Biochemist: The target is a plasmid stabilisation system protein from Avibacterium, possibly one domain of it: MPAKKLEVTLPAIRQLDEILSSVSDYTGSLKSSEKLNSELQKVFQRIAFLPKIGKKRDDETRELFCRHYRIVYREYDDRVEIITVIHSRRKYPLLSS

The starting binder is an antibody Fv, numbered sequentially along each chain: VH: QVQLQESGPGLVKPSETLSLTCTVSGSSIFFGTWHWVRQPPGKGLEGLGVIFVFGLTHYNSALMSRVTISKDNSKSQVSLKMSSLTAADTAVYYCARFRYSPTTLVWGQGTTVTVSS VL: DIQMTQSPSSLSASLGDRVTISCSASQGVSNYFNWYQQKPDGTVKLLIYYTSNLYSGVPSRFSGSGSGTDYTLTISSLQPEDIATYYCQQLGNGYGTFGGGTKLEIK

A model of the two together, with the target as the first chain:
Amino acid sequence: MPAKKLEVTLPAIRQLDEILSSVSDYTGSLKSSEKLNSELQKVFQRIAFLPKIGKKRDDETRELFCRHYRIVYREYDDRVEIITVIHSRRKYPLLSS
Amino acid sequence: QVQLQESGPGLVKPSETLSLTCTVSGSSIFFGTWHWVRQPPGKGLEGLGVIFVFGLTHYNSALMSRVTISKDNSKSQVSLKMSSLTAADTAVYYCARFRYSPTTLVWGQGTTVTVSS
Amino acid sequence: DIQMTQSPSSLSASLGDRVTISCSASQGVSNYFNWYQQKPDGTVKLLIYYTSNLYSGVPSRFSGSGSGTDYTLTISSLQPEDIATYYCQQLGNGYGTFGGGTKLEIK
């Protein structure tokens, strides 16, 4: 089956930048962030090929994990949309302030 | 210290394609969001587009049919291509890196592009 | 696209004055809203990010506020080094839409 179009929301892009920056800062190594990014990219591509691979949530979204990171996404007819990428210890859905 | 240096042809003829390169030193281009911004003579700043992590792009809708932004991590370069140039595209072109955590902005020196017959 | 209306386009004020610069968006934007200073030599500096956060190294006389469609930059007491052009920017669309700029001069 062909992969669906993959989209990433602006909040998810911001979260990715924060995660990858934090990993580099914590480890002192750009290599650690590059490796995590490569693994995340593979998971996103897997979601595009197999949109139903993630565990269904109550709100019409699905989730799966890459290492300790929760990836929340939604399937549409023509695409998949990555909504959130957060550390698994954080609660989801995120409450607005 | 992170430094951004734009380079390109300077003078380009109408209808041709502009190719600009932003060469980055002192940091990987892996992190952050990478913008192209221009400023026509005597006018304000105009955002052209951005490239995110994974190579995702988002372009100014008025220009999106003519603009392509890419990056080459191995060369530490962020590139802009703009087709079908007109005199209205005469401007100083800047690349910039914005990061959210920690919040930082690094702005390039700019390169002047003149579109003239 | 979201249109940004920045006012005034130019401003002349005395040292020590309180200065306010405004931006209006054509539709509601999230708090992804920045303010920039461009010095006469072309150097651009971030002043305010996320509507109201002061960027590192920026003097505390600068402040930002706003929500929805209306955003402001305030300089509480104008200093000689504040001669510049100021731009607002919304980032809700990713690539960033700038206001038209405000050229600030000192009388």

Where do they meet?

Structural biologist: On a mostly helical target surface, where hydrophobic I13, L16, L20, L40 and F44 mix with charged R14, D17 and E18. The heavy-chain loops supply most contacts. All structures and outcomes here are computed, with no experiment behind them.

Biochemist: What does heavy-chain G32→L do in CDR-H1?

Structural biologist: It ranks lower. Glycine's backbone hydrogen-bonds to target D17, whereas the leucine design cannot be placed reliably. There may be too little room for a side chain.

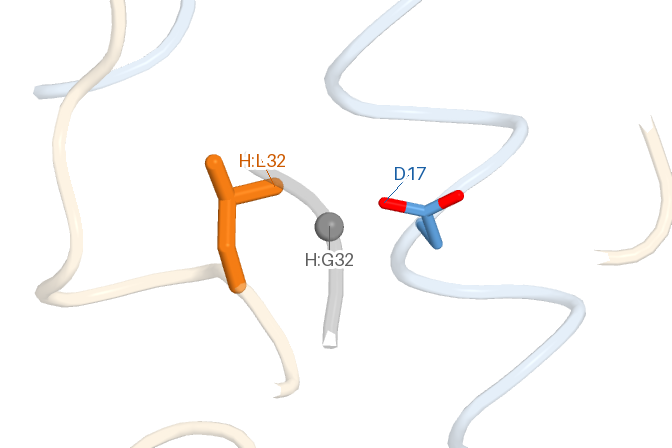
Heavy-chain G32→L laid onto the parent's pose, with the old residue gray, the new one orange and target D17 blue. Here and below, any dashes link polar atoms that lie close in one sampled model; only those that persist from model to model count as bonds in the text.

Biochemist: And heavy-chain G32→M?

Structural biologist: Predicted binding is weaker. Methionine is more flexible, yet it too trades glycine's bond to target D17 for an uncertain pose. Glycine stays.

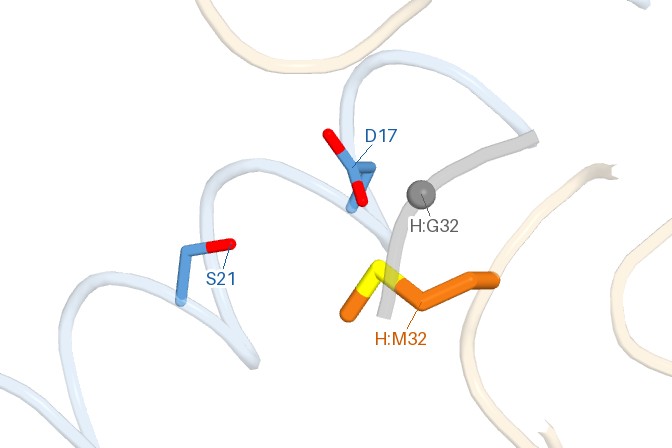
Heavy-chain G32→M laid onto the parent's pose, near target D17 and S21.

Biochemist: What about heavy-chain F30→L in the same loop?

Structural biologist: The modelled interface improves, and this becomes the parent sequence. Phenylalanine lies against target L20, L30, S33, E34 and N37; leucine keeps only S33, E34 and N37. The smaller side chain may fit more comfortably against that helix.

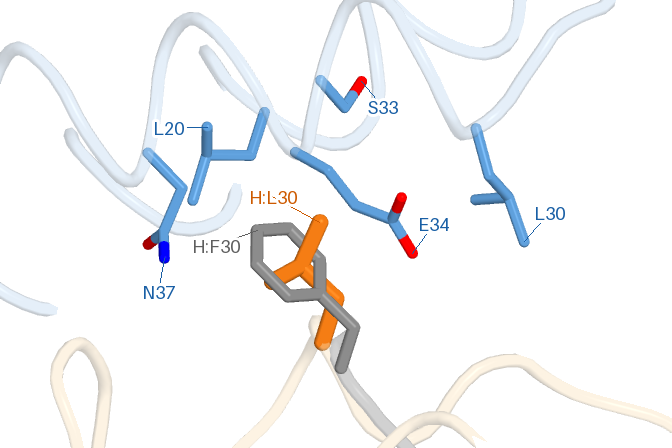
Heavy-chain F30→L with target L20, L30, S33, E34 and N37.

Biochemist: Suppose heavy-chain G32→A and F54→P come with light-chain Y32→Q?

Structural biologist: That ranks far lower. Alanine loses the bond to target D17. Proline, in CDR-H2, meets target L16 but gives up phenylalanine's contacts with N37, L40, Q41 and F44. Glutamine still hydrogen-bonds to target R14 but loses L10. Uncovering the hydrophobic patch looks costly, though no change is isolated.

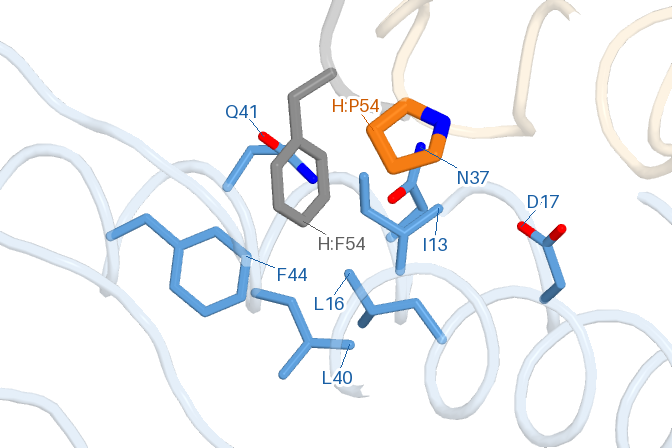
Heavy-chain F54→P with target residues including L16, N37, L40, Q41 and F44.

Biochemist: How does light-chain L91→V fare in CDR-L3?

Structural biologist: Computed binding is about the same, so the parent sequence stands. Leucine only grazes target L10 and valine makes no lasting contact, so little seems at stake.

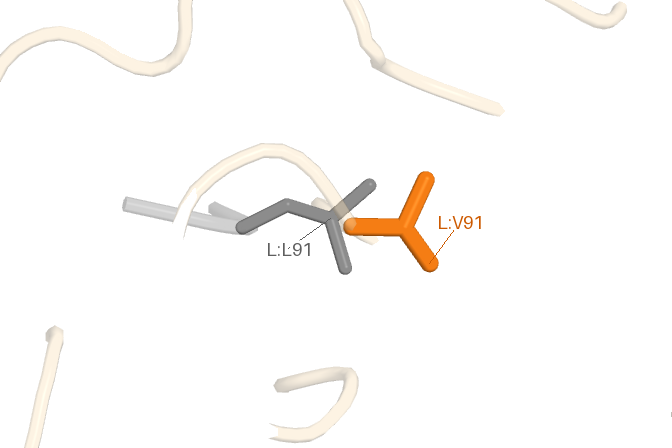
Light-chain L91→V, with no target residue close enough to draw.

Biochemist: What of heavy-chain G32→T, V53→T and Y100→A together?

Structural biologist: The predicted effect is negative. Heavy-chain T53 gains hydrogen bonds to target D17, but T32 loses glycine's. In CDR-H3, alanine meets target E18 where tyrosine met R14. The pose shifts, and heavy-chain L30 leaves its helix contacts, so the blame cannot be apportioned.

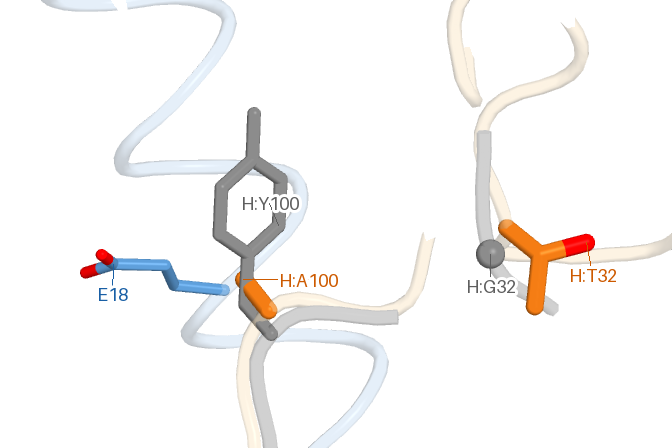
Heavy-chain Y100→A and G32→T with target E18, the old binder laid onto the new pose.

Biochemist: And heavy-chain S28→N, Y100→M and S101→F?

Structural biologist: Computed binding goes down sharply. Asparagine, in CDR-H1, keeps target L30 and adds a hydrogen bond to S24. However, tyrosine's contact with target R14 disappears, and methionine and phenylalanine merely brush E18. The pose shifts again; the added bond evidently cannot offset the combined disruption.

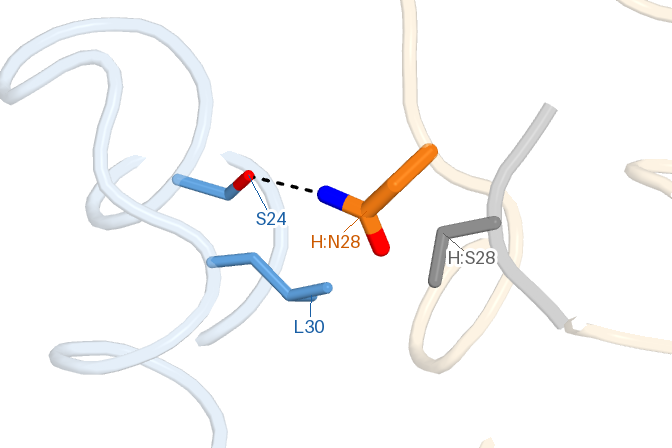
Heavy-chain S28→N with target S24 and L30.

Biochemist: What happens with heavy-chain F54→L?

Structural biologist: Predicted binding is stronger, and the change joins the parent sequence. Leucine keeps target N37, L40, Q41 and F44, adds L16, and gains a backbone hydrogen bond to Q41. Neighbouring heavy-chain V53 settles against target D17 and L20. A branched hydrophobic side chain may let the loop sit closer than a rigid ring does.

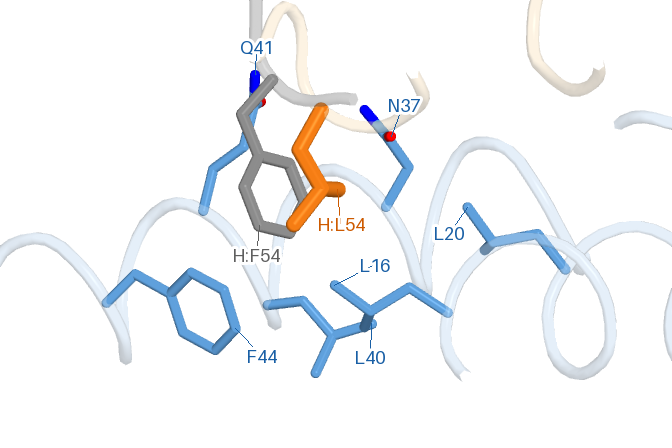
Heavy-chain F54→L with target L16, L20, N37, L40, Q41 and F44.

Biochemist: What does heavy-chain R99→D, a charge reversal in CDR-H3, do?

Structural biologist: It ranks about level and is not kept. In this parent, arginine only skims target D17 and S21, and aspartate finds no stable partner.

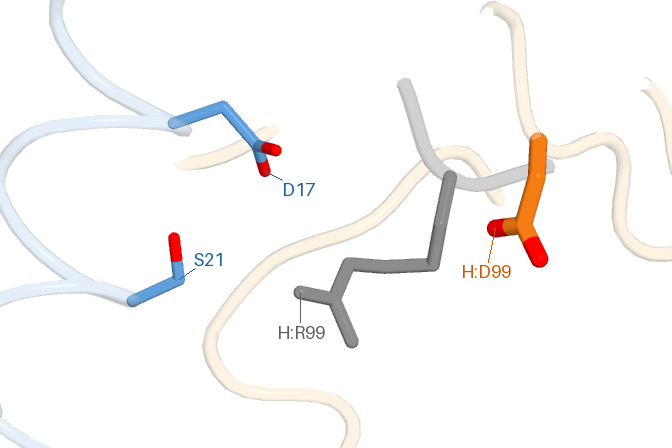
Heavy-chain R99→D with target D17 and S21.

Biochemist: And light-chain Y32→I in CDR-L1?

Structural biologist: The predicted effect is neutral. Tyrosine rests against target R14 while isoleucine hardly reaches it, suggesting this contact contributes little. Tyrosine remains.

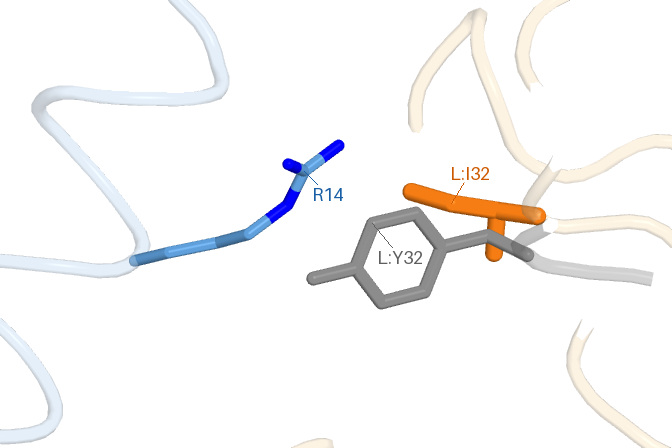
Light-chain Y32→I with target R14.

Biochemist: How about heavy-chain F31→P in CDR-H1?

Structural biologist: The modelled interface deteriorates. Phenylalanine covers target L20, S21, S24 and L30, whereas proline reaches only D17, and heavy-chain S28 loses target L30. CDR-H3 gains hydrogen bonds, but they apparently cannot replace the ring's broad coverage.

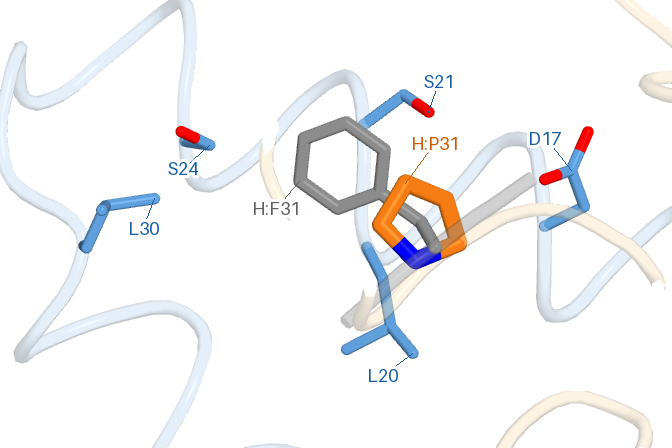
Heavy-chain F31→P with target D17, L20, S21, S24 and L30.

Biochemist: And heavy-chain Y100→T alone?

Structural biologist: That design ranks lower. Tyrosine lies against target R14, while threonine has no persistent contact. Aromatic rings pair well with arginine, and threonine is probably too short to substitute.

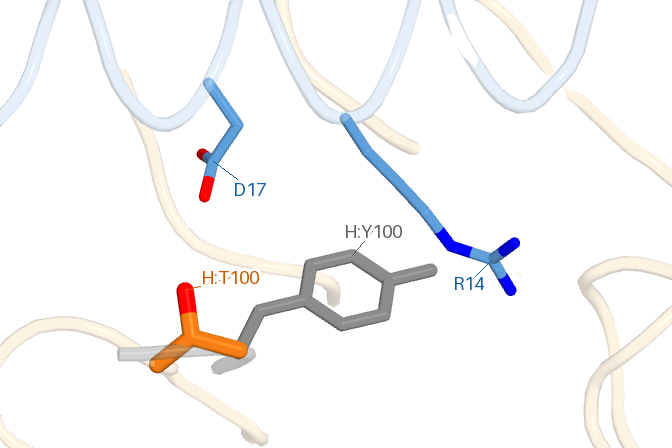
Heavy-chain Y100→T with target R14 and D17.

Biochemist: What comes of heavy-chain F52→V, V53→P and P102→K?

Structural biologist: Computed binding goes up, and all three enter the parent sequence. In CDR-H2, valine keeps target I13 but loses L10, and proline keeps L16 but loses D17 and L20. Position 102, in CDR-H3, has no regular partner either way. The gains lie elsewhere: heavy-chain L56 reaches target L6, and heavy-chain R99 engages target D17 and hydrogen-bonds to S21. The loops may seat better, but no single change can take the credit.

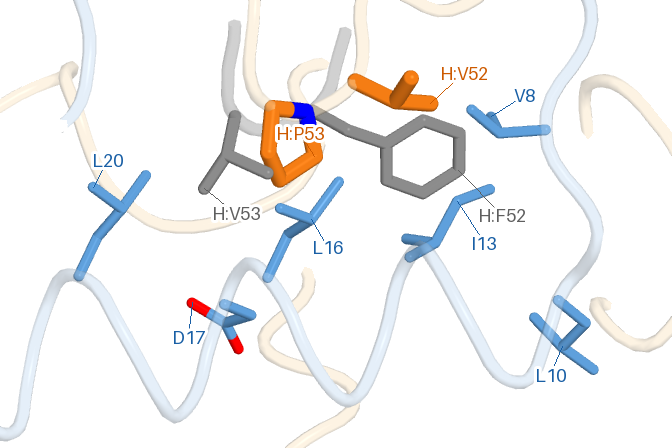
Heavy-chain V53→P and F52→V with target V8, L10, I13, L16, D17 and L20.

Biochemist: What about heavy-chain L56→I, R99→D and Y100→H?

Structural biologist: Predicted binding is weaker. Isoleucine, in CDR-H2, keeps target L6 and V8 and adds F44, while histidine preserves tyrosine's contacts. Aspartate, though, replaces arginine's salt bridge to target D17 with a like charge, and heavy-chain S101 loses its hydrogen bonds there. Repulsion is the likeliest cause, although the changes come together.

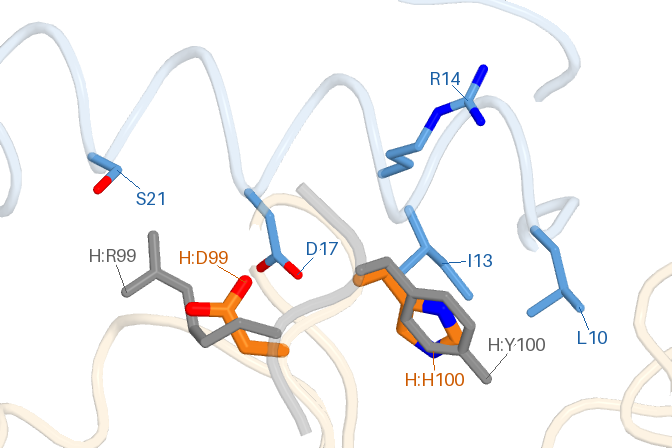
Heavy-chain Y100→H and R99→D with target L10, I13, R14, D17 and S21.

Biochemist: And light-chain N93→R in CDR-L3?

Structural biologist: The modelled interface is essentially unchanged. Neither residue consistently reaches the target, and asparagine stays.

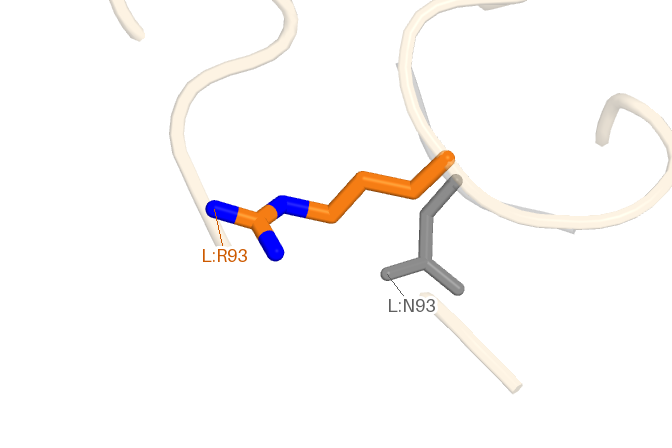
Light-chain N93→R, with no target residue near enough to show.

Biochemist: How does heavy-chain R99→D alone fare in this parent sequence?

Structural biologist: The predicted effect is strongly negative. The salt bridge to target D17 and hydrogen bond to S21 vanish, aspartate sits near D17's negative charge, and heavy-chain S101 loses a hydrogen bond to it. The same change is neutral in the earlier parent, presumably because arginine is scarcely engaged there. The contacts don't clearly explain why it costs more alone than with heavy-chain L56→I and Y100→H.

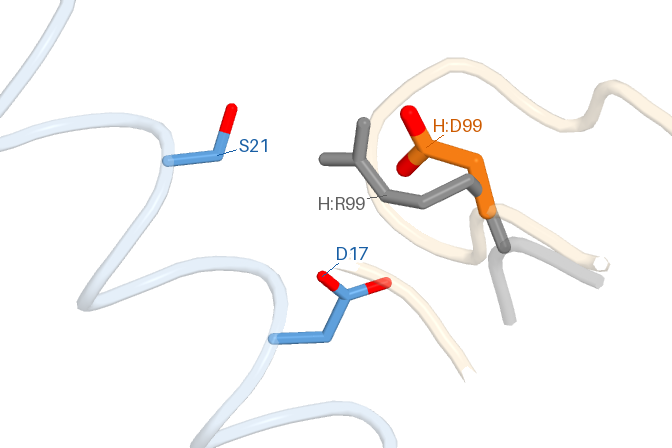
Heavy-chain R99→D beside target D17 and S21.

Biochemist: Which design comes out best overall?

Structural biologist: The one carrying heavy-chain F30→L, F52→V, V53→P, F54→L and P102→K. It ranks far higher than the start, with a confidently predicted interface: VH: QVQLQESGPGLVKPSETLSLTCTVSGSSILFGTWHWVRQPPGKGLEGLGVIVPLGLTHYNSALMSRVTISKDNSKSQVSLKMSSLTAADTAVYYCARFRYSKTTLVWGQGTTVTVSS VL: DIQMTQSPSSLSASLGDRVTISCSASQGVSNYFNWYQQKPDGTVKLLIYYTSNLYSGVPSRFSGSGSGTDYTLTISSLQPEDIATYYCQQLGNGYGTFGGGTKLEIK

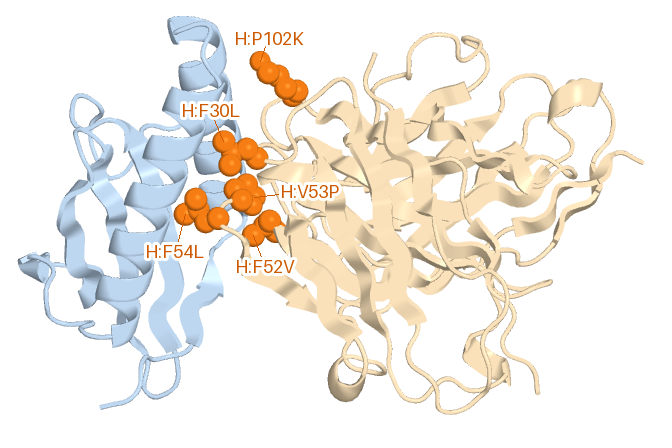
The final complex, target pale blue and binder pale orange, with side chains that differ from the start as orange spheres.

Biochemist: So what does this target want from a binder?

Structural biologist: The predictions favor a polar network around target D17, with hydrophobic contacts alongside. On the heavy chain, that network means glycine at 32, a salt bridge from R99, and hydrogen bonds from S101 and the backbone of Y100.

They also favor aromatic rings at heavy-chain 31, against target L20 and S21, and at heavy-chain 100, against target L10, I13 and R14. Leucine outranks phenylalanine at heavy-chain 30, along the target's S33 to N37 stretch, and at heavy-chain 54, over target L16, L40 and F44. Heavy-chain V52, P53 and L56 extend the nonpolar surface, though the first two are supported only as part of a combination. The single light-chain changes make little difference.

The models argue against larger residues at heavy-chain 32, trading either ring for a small side chain, and placing a negative charge beside target D17.